Designing a nanobody against a Myxococcia abasic site processing protein

The target is the abasic site processing protein from Myxococcia: MCGRYTLTCPDENALIANLPFDAFSETRIELRPRYNIAPGQRSPVVYRDGGKLIVADALWGFERSSGGLAINARSETAERTAMFRDAFRSGRCLVPADGFLEWRREGRVNQPYLFRTDDGSLFTMAGLWKEGRYVVLTRDSAGEVEDVHDRMPVILTGERARQWLNEGELSEPPHLTRTAVSARINRIENDDARCIEPLAQGRFEFD

The starting nanobody, numbered sequentially rather than by an antibody scheme, is: EVQLVESGGGLVQAGGSLRLSCVASGITSLSFFMAWYRQPPGNERDWVATILGESTLYADSVKGRFTVSRDNAKNTLYLQMNSLEPEDTATYYCWDNDRDIWGQGTLVTVSS

All structures and effects on binding described here are computed predictions, not laboratory measurements.

Do Thr28Gly, Leu52Ile, Glu54Asp and Asn97Leu together compromise recognition of the target? Yes, predicted recognition is poorer than for the starting design, which remains the running best. The binder's original Leu52 rests on the target's Pro39, Glu54 on its Asn186, and Asn97 hydrogen-bonds to its Asn72, which a leucine side chain cannot do. Thr28 only grazes the target. The mutant has no reliable pose, and no single mutation can be blamed.

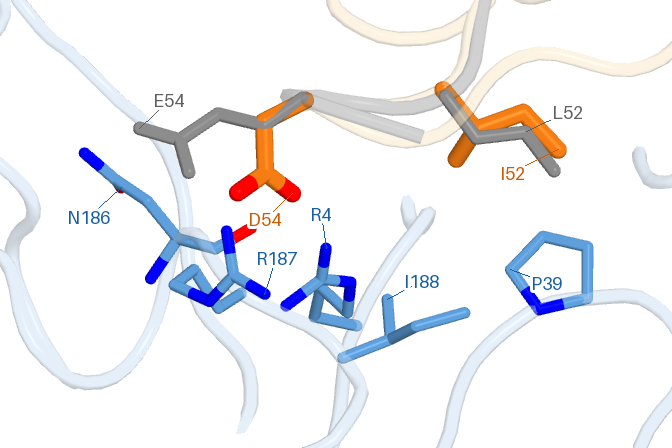
Leu52Ile and Glu54Asp overlaid on the earlier pose near target Pro39 and Asn186, with old side chains gray, new ones orange and target residues blue. In every panel, a dashed line is a polar contact in that particular model; some don't hold up in repeat predictions, and the text doesn't count them.

Does the Asn97Asp mutant retain less affinity than the running best? No, its predicted affinity is about the same, and the mutation is not kept. Aspartate, nearly the same shape as asparagine, still lies against the target's Ile71 but loses the hydrogen bond to target Asn72. The binder's neighbouring Asp98 picks up contact with target Arg151, which may compensate.

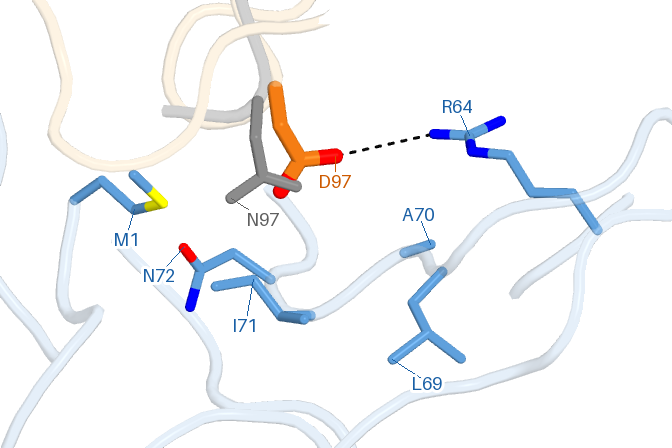
Asn97Asp with target Ile71 and Asn72.

Is complex formation favoured or disfavoured by Phe32Tyr, Gly53Asp, Glu54Asp and Leu57Asn? Disfavoured, the prediction says. In CDR1, Phe32 normally nestles against the target's Met1, Arg4 and Trp103, while Gly53 and Leu57 in CDR2 make no lasting contact. The mutant adds a hydroxyl to that ring and an extra acid to CDR2, but it has no dependable placement to show which change matters.

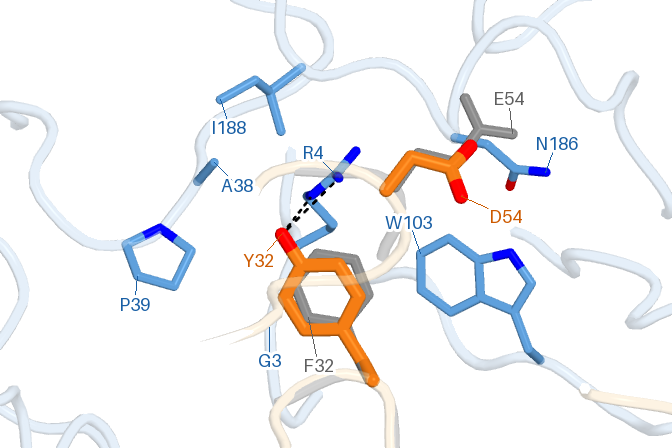
Phe32Tyr and Glu54Asp with target Arg4, Trp103 and Asn186.

Could Phe32Asp, Phe33Arg, Asp98Thr and Arg99Glu cost the binder some of its grip? Yes, the modelled grip loosens, and no clear pose emerges. Charges replace Phe32 and Phe33, the latter of which covers the target's hydrophobic Leu69 and Ile71. In CDR3, Asp98 had hydrogen-bonded to target His149, and Arg99 had formed a salt bridge with target Asp150, which glutamate would tend to repel. Any of these changes could be costly.

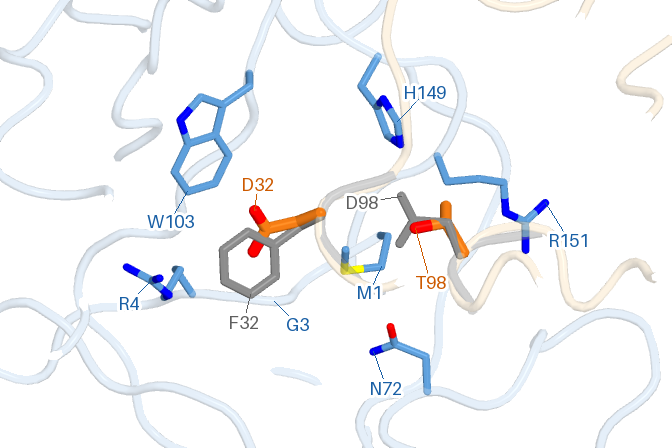
Asp98Thr and Phe32Asp overlaid on the earlier pose near target Met1, Arg4, Trp103 and His149.

Does Glu54Val alone compromise recognition? Yes, recognition is predicted to suffer, and the binder can no longer be placed with certainty. Glu54 lies against the target's Asn186, next to Arg187. A short, branched hydrocarbon is probably a poor match for this polar, positively charged loop.

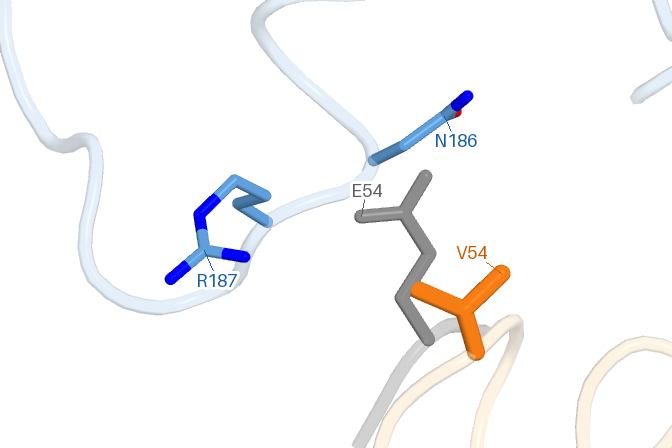
Glu54Val overlaid on the earlier pose beside target Asn186 and Arg187.

Does the mutant with Asn97Ser and Asp98Arg retain less affinity than the running best? Yes, it is expected to retain less, and its pose is uncertain. Serine may be too short to reach the target's Ile71 and Asn72 as Asn97 does. Asp98 sits close to the like-charged target Glu102, so arginine might seem attractive, but it is much bulkier and replaces the group that bonds to target His149.

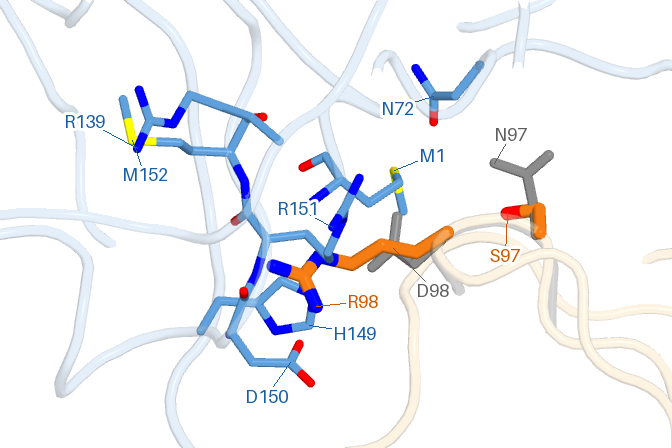
Asp98Arg and Asn97Ser overlaid on the earlier pose near target Asn72, His149 and Arg151.

Is complex formation favoured or disfavoured by Leu52Ala? It is computed to be disfavoured, with no trustworthy pose. The binder's Leu52 leans on the ring of target Pro39, and alanine's lone methyl group probably cannot span that gap. The starting design is still the running best.

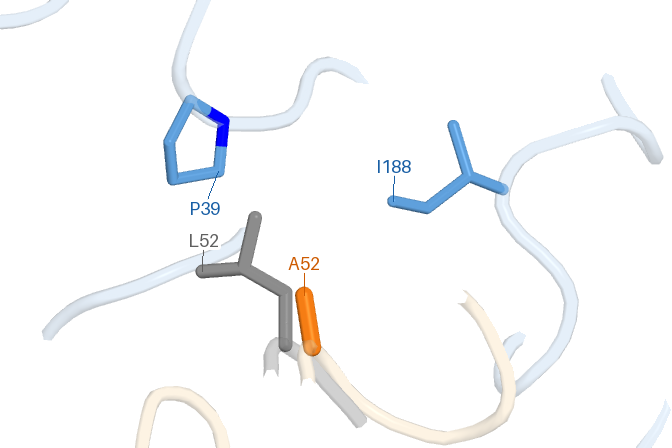
Leu52Ala with target Pro39 and Ile188.

Could Ile27Ala, Ser29Phe, Asn97Ile and Asp100Asn weaken the binder's grip? Yes, the predicted grip slackens and the pose is unresolved. Ile27 and Asp100 have little or no contact to lose. Ser29, however, hydrogen-bonds to the backbone of target Trp103, and Asn97 to target Asn72. Putting hydrophobic side chains in place of these polar ones is a plausible cause.

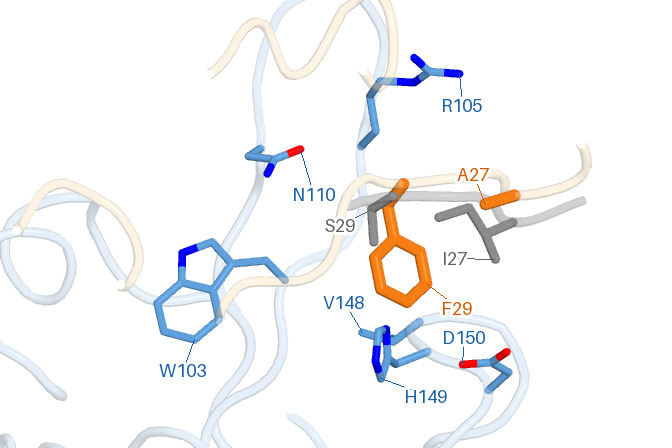
Ser29Phe and Ile27Ala overlaid on the earlier pose near target Trp103, Arg105 and His149.

Does Phe32His compromise recognition? No, predicted recognition improves greatly, and this mutant becomes the running best. Phenylalanine offered only a nonpolar ring to the target's Met1, Arg4 and Trp103. Histidine gives up Met1, stays against Trp103 and hydrogen-bonds to Arg4. The binder's Glu54 also gains hydrogen bonds to target Asn186 and contact with Arg187. A compact ring that can accept a hydrogen bond seems well suited to a site that is part aromatic and part charged.

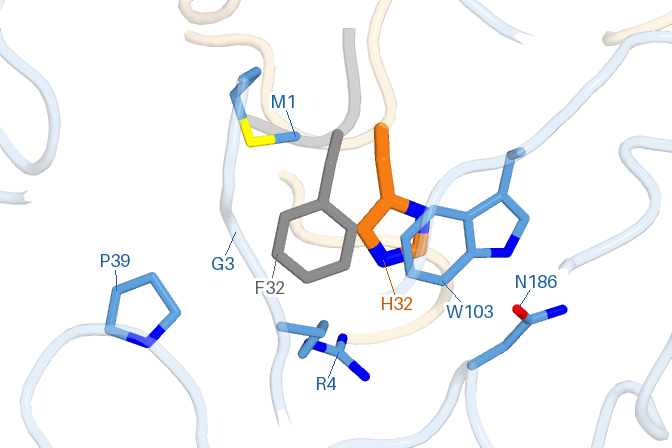
Phe32His with target Met1, Arg4, Trp103 and Asn186.

Does the mutant with Thr28Tyr and Ser55Gly retain less affinity than the running best? No, it is predicted to hold more, and both mutations are carried forward. Thr28 had bonded to target Arg105 through its backbone, a role now taken by the binder's Gly26. Tyrosine lies across the target's Val148, His149 and Asp150 and hydrogen-bonds to the backbone of Glu146. Gly55 gives up serine's contact with target Ile188, and Glu54 loses its bonds to target Asn186. The newly covered surface is the likelier source of the gain, though neither mutation is tested alone.

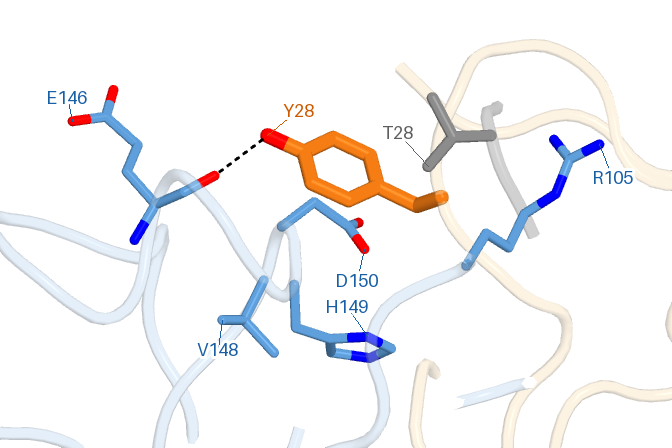
Thr28Tyr with target Glu146, Val148, His149 and Asp150.

Is complex formation favoured or disfavoured by Ser29Gly, Phe33Ser, Trp95Ile and Asn97Ser? Strongly disfavoured in the prediction. Every side chain shrinks. Position 29 loses its bond to target Trp103, and position 33 lets go of target Pro39 and Ile71. Trp95 had covered the target's Arg64, Leu69 and Ala70, and Asn97 had bonded to the Leu69 backbone, but neither replacement keeps hold. Much of the packing on this target strand disappears at once, which probably explains the size of the loss.

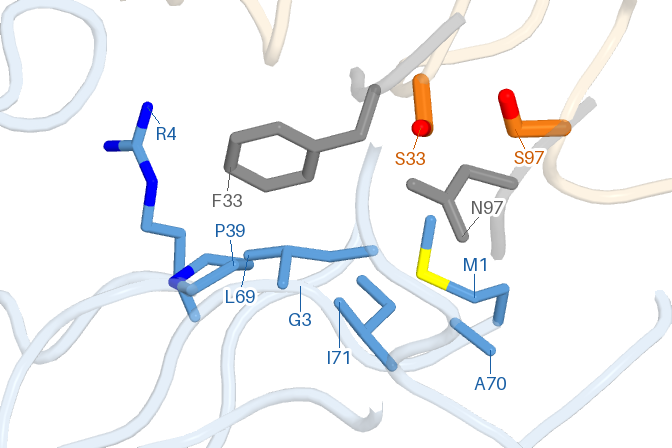
Phe33Ser and Asn97Ser with target Pro39, Leu69 and Ile71.

Could Ile27Pro, His32Leu, Gly53Tyr and Ile101Lys cost the binder some grip? Yes, the computed grip loosens. Leu32 still touches target Trp103 but cannot make histidine's hydrogen bond to Arg4. Tyr53 adds contact with the target's Trp103 and Asn186, without rescuing the mutant. Binder positions 27 and 101 are marginal before and after, so the missing bond is a reasonable suspect.

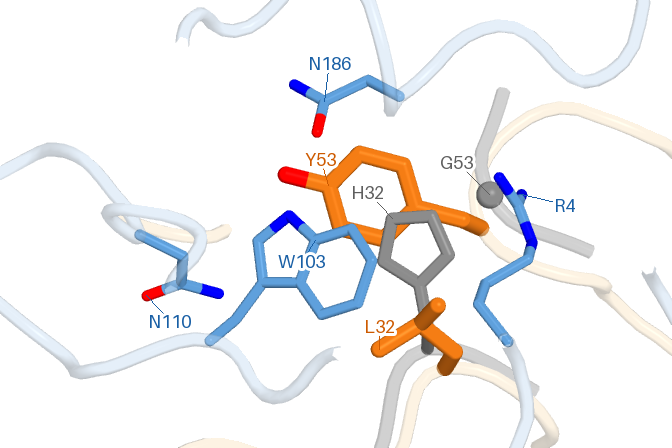
His32Leu and Gly53Tyr with target Arg4, Trp103 and Asn186.

Do Tyr28Thr, His32Tyr, Glu54Asp and Gly55Ser compromise recognition? Yes, predicted recognition falls sharply. Thr28 only brushes the patch that tyrosine covered. Tyr32 sits against the target's Met1, Arg4 and Trp103 much as phenylalanine did, without bonding to Arg4. The shorter Asp54 touches target Asn186 but lacks the salt bridge that Glu54 makes with Arg187 in the running best. Ser55 regains target Ile188, apparently too little to offset the rest.

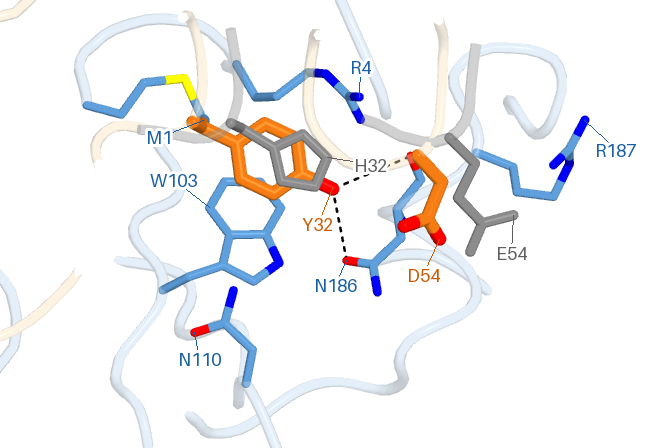
His32Tyr and Glu54Asp with target Arg4, Trp103, Asn186 and Arg187.

Does the mutant with Tyr28Trp, Leu52Gln, Gly55Ser and Asn97Asp retain less affinity than the running best? No, its modelled affinity is higher, and it becomes the running best with all four mutations. Trp28 covers the target's Val148, His149 and Asp150 without tyrosine's bond to Glu146. Gln52 reaches target Pro39, from which leucine had drifted, and Ser55 restores contact with target Ile188. Asp97 trades a bond to the target's Leu69 backbone for bonds to Ile71 and Asn72. Asn97Asp made little difference alone, so its value may depend on context, or the gain may lie with the other mutations.

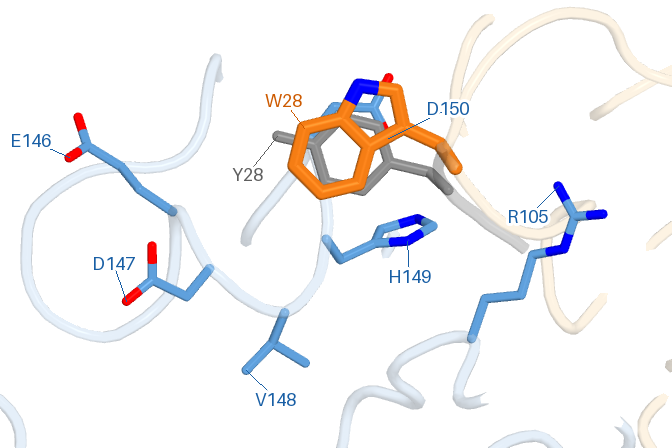
Tyr28Trp with target Val148, His149 and Asp150.

Is complex formation favoured or disfavoured by Ser29Arg and Asp98Glu? It is predicted to be heavily disfavoured. Where Ser29 touched the target only lightly, arginine presses against target Arg105, bringing positive charges together. Glu98 keeps aspartate's bond to target His149 and remains near Glu102, but loses Arg151. The binder's Trp28 also slips off target Val148 and His149, and His32 loses its bond to target Arg4, suggesting that the longer side chains unsettle CDR1.

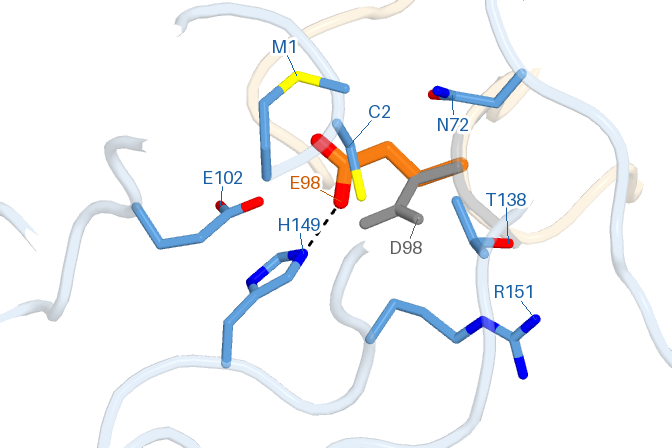
Asp98Glu with target Glu102, His149 and Arg151.

Could Ser29Trp, Gln52Val, Asp98Ile and Arg99Tyr cost the binder some grip? Yes, the predicted grip loosens greatly, and the binder shifts on the target. Trp29 finds little to hold, and Val52 loses target Pro39. Ile98 meets the target's Met1, Thr138 and Arg151 but forfeits the hydrogen bond to His149, while Tyr99 swaps the salt bridge with target Asp150 for a hydrogen bond. The binder's Trp28 and His32 lose contacts too, so the added hydrophobic bulk seems a poor trade.

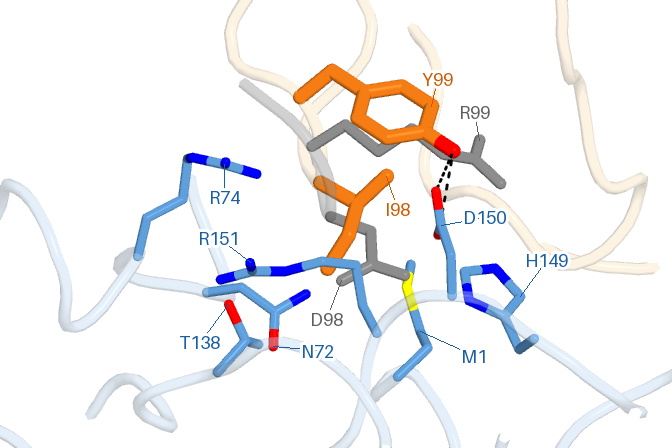
Asp98Ile and Arg99Tyr with target Met1, His149, Asp150 and Arg151.

Does Gly26Asn compromise recognition? Yes, and the predicted loss is large. The backbone of the binder's Gly26 hydrogen-bonds to target Arg105, whereas Asn26 makes no stable contact. Binder Ile27 and Leu30 find new contacts, but Trp28 leaves the target's Val148, His149 and Asp150. Glycine probably permits a backbone shape that holds CDR1 in position.

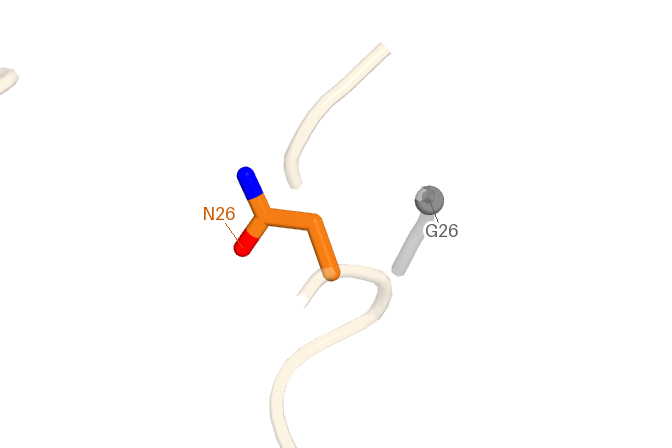
Gly26Asn, with no target residue close enough to be drawn.

The best design overall carries Thr28Trp, Phe32His, Leu52Gln and Asn97Asp relative to the start. It is predicted to bind far better, with a confidently modelled interface, and its sequence is: EVQLVESGGGLVQAGGSLRLSCVASGIWSLSHFMAWYRQPPGNERDWVATIQGESTLYADSVKGRFTVSRDNAKNTLYLQMNSLEPEDTATYYCWDDDRDIWGQGTLVTVSS

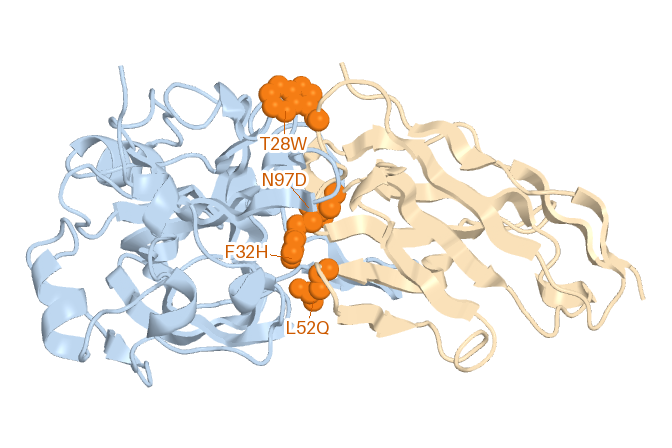
The whole final complex, with the target pale blue, the binder pale orange and side chains that differ from the start as orange spheres.

So what does this target want from a binder? In CDR1, the predictions favour histidine at 32, bonding to target Arg4 while resting on Trp103, and glycine at 26. Both are supported by single mutations. They also favour a large aromatic at 28 to cover target Val148, His149 and Asp150, and Phe33 against target Pro39, Leu69 and Ile71, although that evidence comes from combined changes.

In CDR2, the predictions favour a side chain at 52 long enough to reach target Pro39, such as glutamine or leucine, and glutamate at 54 beside target Asn186 and Arg187. In CDR3, they favour Trp95 on target Ala70, aspartate or asparagine at 97 beside target Ile71 and Asn72, Asp98 bonded to target His149, and Arg99 paired with target Asp150. Framework residues Tyr37 and Trp47 hold the target's Arg64 to Gly68 stretch, and the binder's Asn72, Ala73 and Asn75 meet the target between Arg105 and Asn110, but none of these is varied.

The predictions argue against asparagine at 26, alanine at 52 and valine at 54. Less certainly, they discourage bulk or positive charge at 29, shrinking the aromatics at 33 and 95, and replacing Asp98 or Arg99.